# Mutations at the interface of a minibinder and a PAS fold-3 protein

The target was a PAS fold-3 domain-containing protein from Actinomycetota.

Target sequence: MSYFDIDLYEPVENRIQAFWKKFPDGRIITDLQRTERTDGRVEWVCRTEAFTNREDGRPQATGFATEIEGSSVINRANASENCETSSIGRCLANLGFAAKGKRPSREEMEKVARANQNNRNKAPKRNLAEGDLERLLEGLSACNSLADLNAWSGKAATFAIPDEKRLELFSIFKVQRETLTHSQSKISEVA

Starting binder sequence: MSRFKARQIMEQIKLLASIAGSNKEISEKIVDLFEENREELKDISLTLSEDGKTWTIRIVAEN

Backbone model:
């Protein structure tokens, strides 16, 4: 078991800001892929390309990351963000935006701590028990913020839901997203 | 597009893809929702594989 002081590691956001400061005409391209595997697990893959000048035909650095979703709502919601952030952080580190001796980002070190927990409990989607669908529909319909909507949608994604019922869930999600996006944009809320 | 707004849109797309799973009809409806908002989302490219199992979300960021 290794202990480390997370505050010694630079956030990926700091690397991003340094990149824009040094290369104001640069470009960052992220290509995030989500694949549902035959075993029911969801795999995220992200490739990042950094161009120090947007007129260049080839990137000056690349980064790559892969994440497998965990079974919990929190772990599921974080896997794609972790994948994207890790890919960007690695790309910018390869371009020289890293503290000397602290090449992993703060987010990478946090990912190590979570990966040990998440890998132990990965599972295929759950079957719907009686009342589960009603609770999902009610939860989506009663959301008061985009954060609430995201949490309930993540919970819904842990179930094996028949196609007919998935359309129903999508219809509610669409309505709630539009309503809450309008309200959220006027009230600067951070989830 | 502001970085905060782009992140919110990305999270919404990721969650919609999770709800759709491998259902092509639902996935196509999600693509239609994205296209209805094309002007707001023009720096984001969303594609779906023919079998409906792979989503690709591509973001081009420039200062």
């Amino acid at each position: 078991m290794s202990y480390f002081d997370i505050d010694l590691y630079e956030p990926v956001e700091n690397r991003i800001q340094a990149f824009w400061k040094k290369f104001p005409d640069g470009r960052i391209i992220t290509d995030l892929q989500r694949t549902e595997r035959t075993d029911g697990r969801v795999e995220w893959v992200c490739r990042t390309e950094a161009f120090t000048n947007r007129e260049d035909g080839r990137p000056q650095a690349t980064g790559f990351a892969t994440e497998i979703e965990g079974s919990s709502v929190i772990n599921r919601a974080n896997a794609s963000e972790n994948c994207e952030t890790s890919s960007i952080g690695r790309c910018l580190a390869n371009l020289g935006f890293a503290a000397k001796g602290k090449r992993p980002s703060r987010e990478e070190m946090e990912k190590v701590a979570r990966a040990n927990q998440n890998n132990r409990n990965k599972a295929p989607k759950r079957n719907l028990a009686e009342g589960d669908l009603e609770r999902l529909l009610e939860g989506l319909s009663a959301c008061n913020s985009l954060a609430d909507l995201n949490a309930w949608s993540g919970k819904a994604a842990t179930f094996a839901i028949p196609d007919e019922k998935r359309l129903e869930l999508f219809s509610i999600f669409k309505v709630q997203r539009e309503t809450l996006t309008h309200s959220q944009s006027k009230i600067s809320e951070v989830a | 597009m502001s970085r905060f707004k782009a992140r919110q849109i990305m999270e919404q797309i990721k969650l919609l893809a999770s709800i759709a799973g491998s259902n092509k009809e639902i996935s196509e409806k999600i693509v239609d929702l994205f296209e209805e908002n094309r002007e707001e989302l023009k720096d984001i490219s969303l594609t779906l594989s023919e079998d409906g199992k792979t989503w690709t979300i591509r973001i081009v960021a420039e200062n």

All structures and outcomes below are predictions from a structural model, and none has been verified by measurement.

## Helical contacts and the adjoining strand

The first candidate, Q12Y/L15E/L33Y, ranked about level with the starting design, which remained the template for further mutations. In the binder's first helix, Tyr12 still lay against target Arg177 but lacked the glutamine's hydrogen bond, while Glu15 reached target Phe173 as well as Asn150. Tyr33, in the second helix, settled against target Lys174. These small gains and losses may have offset one another.

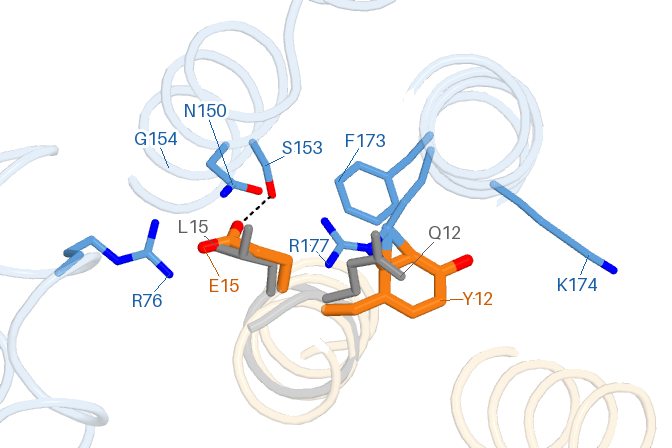
L15E and Q12Y near target Asn150, Phe173 and Arg177, with old side chains in gray, new ones in orange and target residues in blue. In every panel, a dashed line is a polar contact in that particular model; the text goes by what most predictions agree on, which may be fewer bonds.

Q12E/I44G/I57V had much higher predicted affinity and became the template. Glu12 replaced the neutral glutamine's hydrogen bond to target Arg177 with a salt bridge and also touched Phe173. Val57, in the binder's second strand, kept its backbone pairing with target Leu32 and added packing against it, whereas loop position 44 made no lasting contact before or after. Binder Arg3 and Met10 gained contacts with target Trp20 and Thr30, respectively. No mutation was tested alone, so the gain cannot be assigned.

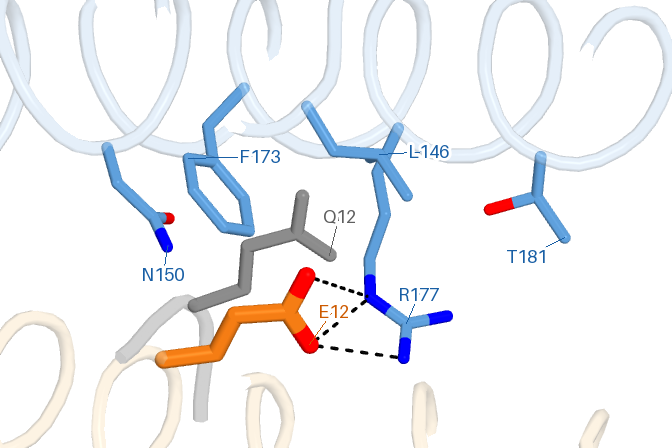
Q12E beside target Asn150, Phe173 and Arg177.

Q8A/K29S/L33F ranked far below this new template. In the first helix, Ala8 gave up the glutamine's contact with target Leu146. In the second, Ser29 retained target Phe170 but not Leu167, and Phe33 traded Phe170 for Arg177 and Glu178. Salt bridges from binder Arg7 to target Glu13 and binder Lys14 to target Glu81 also disappeared, suggesting a disturbance beyond the mutated sites.

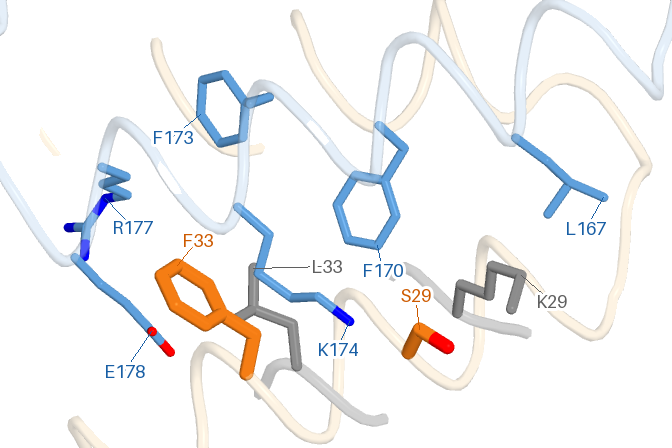
L33F and K29S with target Leu167, Phe170, Lys174 and Arg177.

Predicted affinity was also much lower for R3I/R7N/V57R. Replacing the first-helix arginines removed their packing against target Trp20 and salt bridge to Glu13. On the strand, Arg57 gained a hydrogen bond to target Thr30 and a salt bridge to Glu84, but binder Met10 lost its hold on target Thr30 and Leu32. The long, charged side chain may have intruded on the methionine's space.

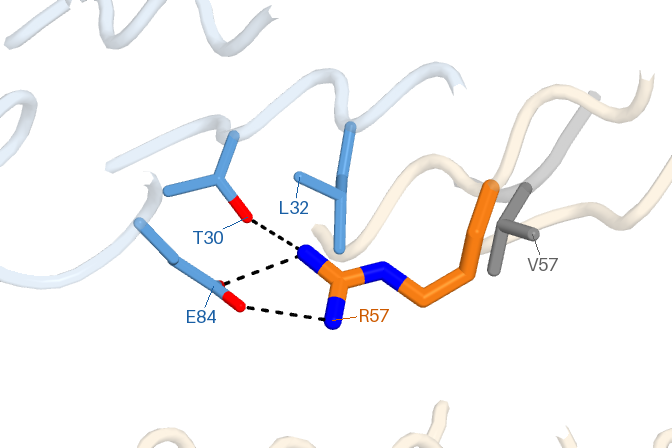
V57R among target Thr30, Leu32 and Glu84.

## Side chains along the paired strand

The single mutation R58M gave a far poorer predicted binder. Arg58, on the second strand, had rested on target Ile29 and formed a salt bridge with Asp31. Methionine preserved only the Ile29 contact, and the binder shifted. Losing the charge pair probably mattered, and new hydrogen bonds from the binder's backbone to target Arg34 did not make up for it.

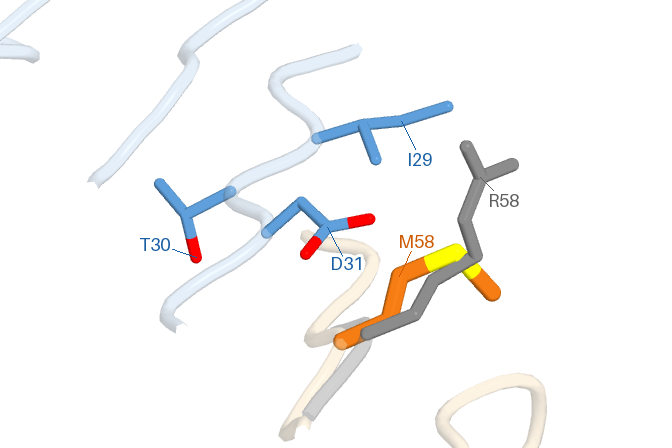
R58M opposite target Ile29, Thr30 and Asp31.

By the model, R3A/E12A/W55E was far less likely to bind. In the template, binder Arg3 had contacted target Trp20, Glu12 had paired with target Arg177, and strand residue Trp55 had lain against target Arg34. The candidate could not be placed reliably on the target, so its contacts offered no way to separate the mutations' effects.

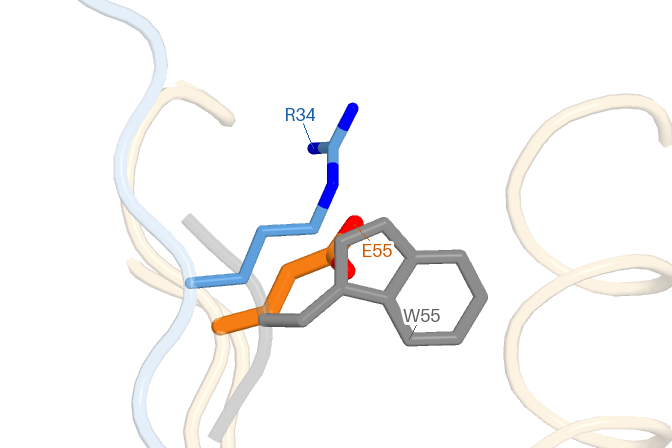
W55E with target Arg34.

W55L alone ranked much lower than the template. Leucine maintained the strand's backbone hydrogen bond to target Arg34 but lost the packing against that residue, and the first helix lost contacts with target Glu13, Trp20 and Thr30. A broad aromatic ring can stack against arginine in a way that leucine cannot, which plausibly explains the preference for tryptophan.

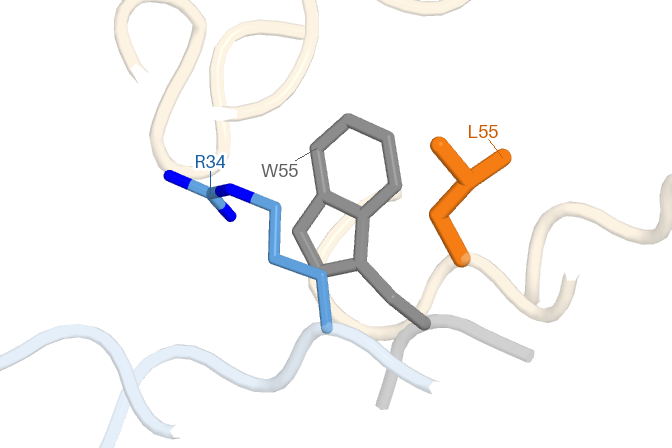
W55L next to target Arg34.

With L15F/I30P/A61R, predicted affinity fell steeply. First-helix residue 15 moved from target Asn150 and Ser153 to Leu167 and Phe170. Pro30 lost the isoleucine's contact with target Phe170 and may have distorted the second helix. Strand residue Arg61 kept its backbone pairing and reached target Trp20, Thr30 and Glu84, but binder Arg3 and Met10 lost packing in that same area, possibly through competition.

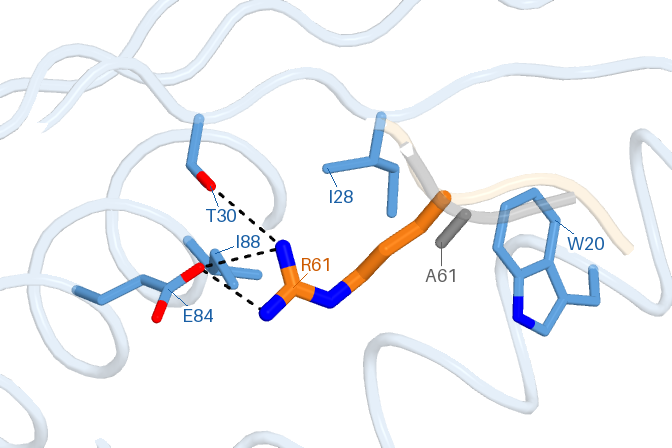
A61R with target Trp20, Ile28, Thr30 and Glu84.

K14L/E40Y/E62Q was a much poorer predicted binder. Leu14, in the first helix, touched target Leu32 and Trp44 but could not reproduce the lysine's salt bridges to Glu81 and Glu84. Tyr40, in the second helix, lost the bridge to target Arg177. Gln62, in the terminal loop, hydrogen-bonded to target Arg27 where glutamate had paired with Arg27 and Arg54. The binder shifted, and the combined loss of complementary charges is a likely cause.

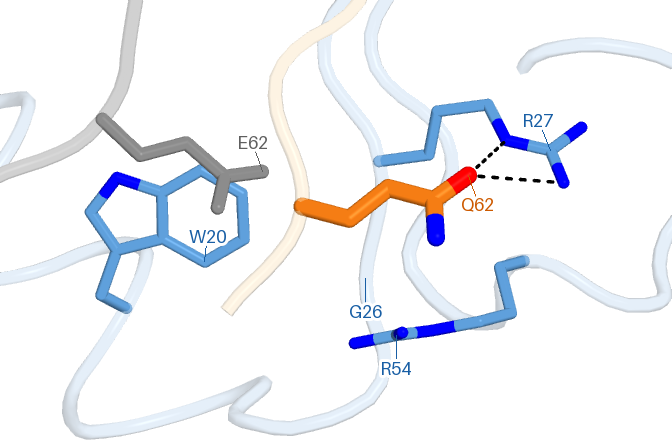
E62Q near target Arg27 and Arg54, with the old binder laid onto the new pose.

R58N ranked far lower. The short, neutral asparagine only grazed target Ile29, Thr30 and Asp31, providing neither the arginine's packing nor its salt bridge, and binder Met10 lost contact with target Thr30 and Leu32. Together with R58M, this suggested that neither a hydrophobic nor a polar side chain suffices at this strand position without positive charge.

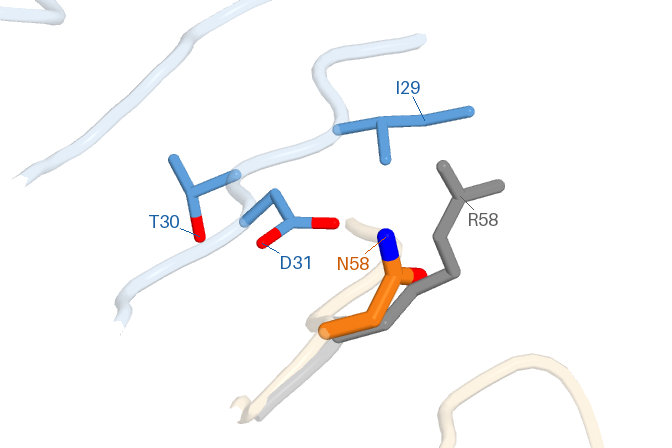
R58N across from target Ile29, Thr30 and Asp31.

## The second helix and other contact sites

I26V/K29P/E40V, all in the second helix, made binding far less likely according to the model. Val26 preserved the contacts with target Arg166 and Leu167, but Pro29 retained only target Phe170, and Val40 lost the salt bridge to target Arg177. Proline lacks the amide hydrogen needed for helical hydrogen bonding, so backbone strain may have contributed.

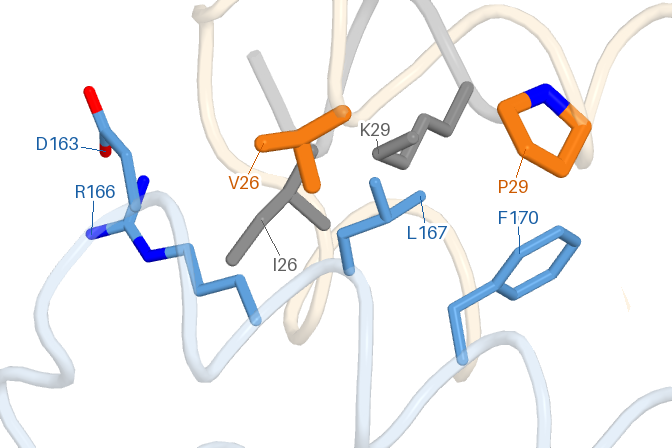
I26V and K29P beside target Arg166, Leu167 and Phe170.

R3M/E25Q/L33R had much lower predicted affinity. In the first helix, Met3 lay against target Ile16 instead of Trp20. In the second, Gln25 lost target Leu167, and Arg33 lost the leucine's contacts with target Phe170 and Lys174. The binder moved and its salt bridges to target Glu13 and Glu81 broke, although no single mutation could be held responsible.

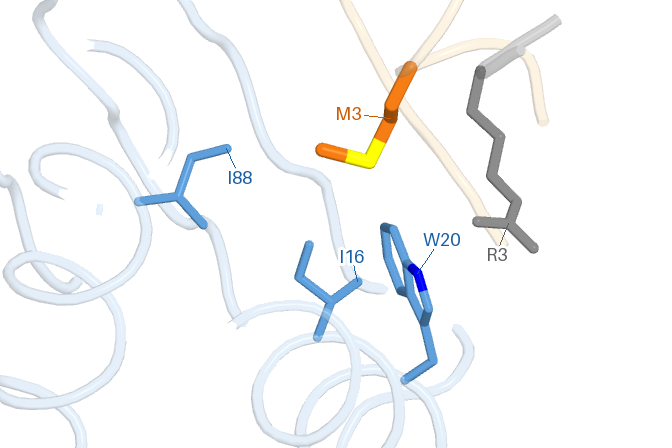
R3M near target Ile16, Trp20 and Ile88.

E25Y, a single change in the second helix, ranked far below the template. Glutamate had touched target Leu167, whereas tyrosine found no stable partner. The binder shifted, and its Met10 parted from target Thr30 and Leu32. The local contact alone does not readily explain so large a drop.

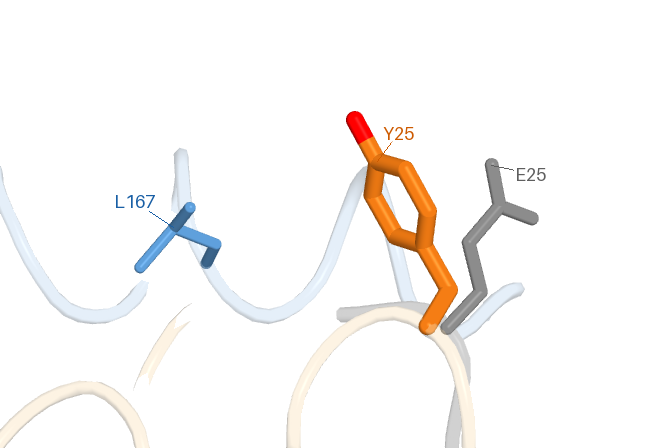
E25Y with target Leu167.

On the paired strand, R58W yielded a far poorer predicted binder. The model found no dependable bound arrangement once tryptophan replaced the arginine spanning target Ile29 and Asp31. Aromatic bulk thus fared poorly, as methionine and asparagine had, consistent with a need for a long, positive side chain opposite the aspartate.

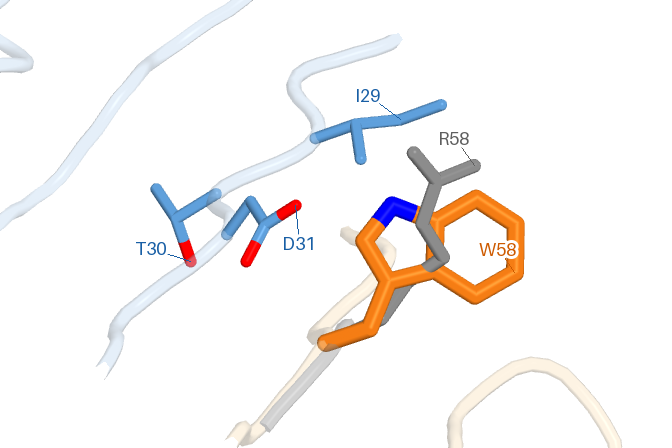
R58W with target Ile29, Thr30 and Asp31.

S18G left predicted affinity essentially unchanged, and the template was retained. Ser18, late in the first helix, had only brushed target Lys125 and Ala157, while Gly18 hydrogen-bonded through its backbone to target Arg166. Binder Glu25 lost target Leu167 at no evident cost, suggesting that this contact was not the main issue in E25Y.

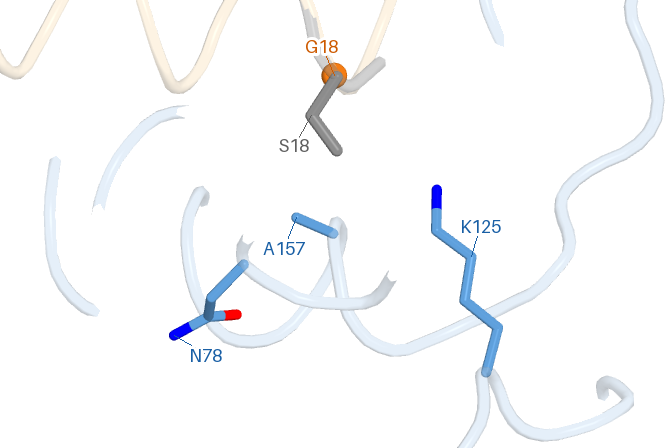
S18G near target Asn78, Lys125 and Ala157.

I26A ranked higher and became the template. In the second helix, Ile26 had rested against target Arg166 and Leu167, whereas alanine made no persistent contact. The binder repositioned, and its Asn23 gained hydrogen bonds to target Arg34 and Glu36. Meanwhile, binder Glu12 lost its salt bridge to target Arg177, and Leu15 left target Asn150. The smaller side chain may have allowed a better fit along the target's strand at the expense of its C-terminal region.

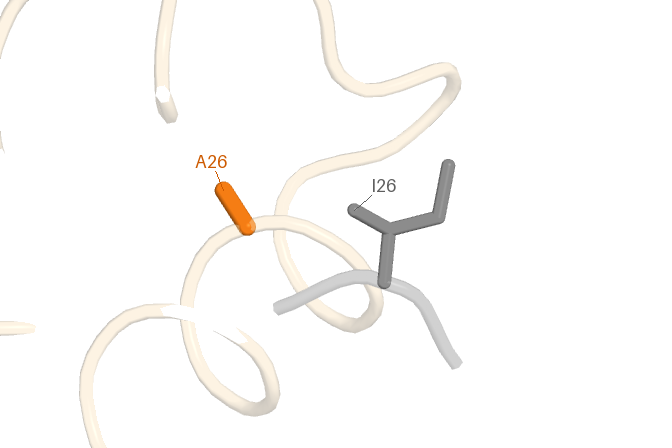
I26A with the old binder laid onto the new pose and no target residue close enough to be drawn.

## The first helix and the target's acidic patch

Against the updated template, K14N/A17Y/I59E was far less likely to bind, by the model. In the first helix, Lys14 had paired with target Glu84 and Ala17 had sat against target Trp44, while strand residue Ile59 had bonded to the backbone of target Thr30. No reliable complex emerged, so lost charge pairing, crowding by tyrosine and an unfavorable charge on the strand remain only possible explanations.

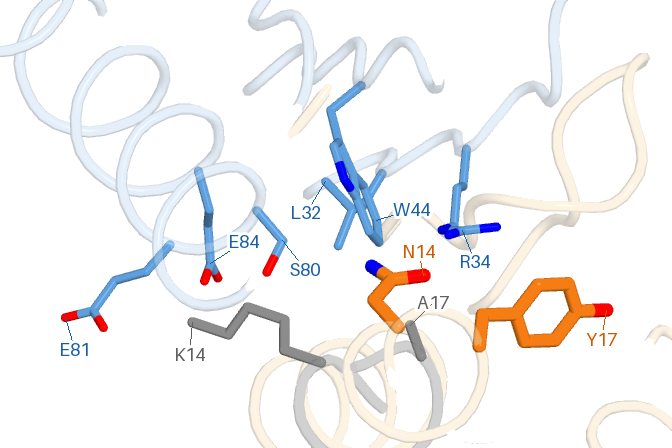
K14N and A17Y laid onto the earlier design's pose, near target Leu32, Trp44, Ser80 and Glu84.

R7Y/K14H/A61D had far lower predicted affinity. Neither Tyr7 nor His14 engaged the target steadily, so the first helix lost its salt bridges to target Glu13 and Glu84. Asp61 preserved the strand's backbone bond to target Ile28. Removing positive charges while adding a negative one probably suited this acidic surface poorly.

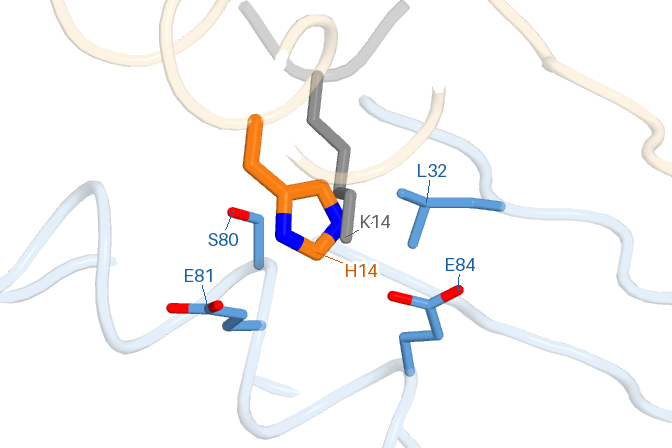
K14H beside target Leu32, Ser80, Glu81 and Glu84.

## The interface as a whole

The best design carried Q12E/I26A/I44G/I57V. It ranked far above the starting binder, and its interface was predicted with confidence.

Final binder sequence: MSRFKARQIMEEIKLLASIAGSNKEASEKIVDLFEENREELKDGSLTLSEDGKTWTVRIVAEN

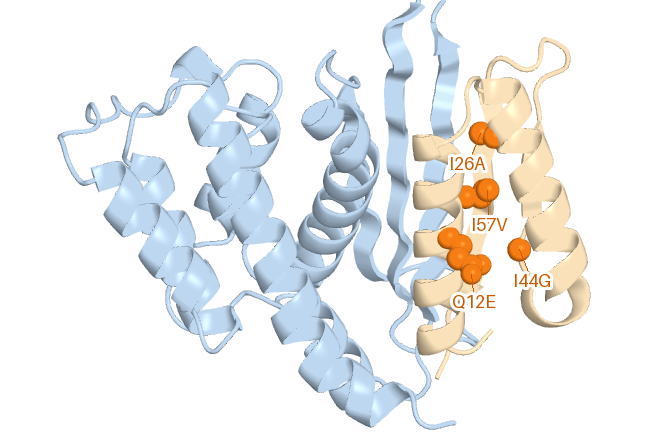
The final complex, with the target in pale blue, the binder in pale orange and side chains that differ from the start as orange spheres.

The predictions favored a binder strand, spanning roughly residues 53 to 61, whose backbone paired with target Ile28 through Glu36. Single mutations gave the clearest support to a long, positive Arg58 opposite target Asp31 and an aromatic Trp55 against target Arg34. Combined mutations pointed, less certainly, to a compact hydrophobic Val57 at target Leu32 and an acidic Glu62 by target Arg27 and Arg54.

On the first helix, the favored designs placed positive Arg7 and Lys14 by target Glu13 and Glu84, Arg3 against target Trp20, and hydrophobic Met10 over target Thr30 and Leu32. Most of the poorer predicted binders lost some of that methionine packing. In the second helix, small Ala26 was preferred to isoleucine and Glu25 to tyrosine, although contact with the target's C-terminal region appeared dispensable. The predictions argued against neutralizing the charges that face the target's strand and acidic patch and, on evidence from combined mutations only, against prolines in the second helix or arginines at binder positions 57 and 61.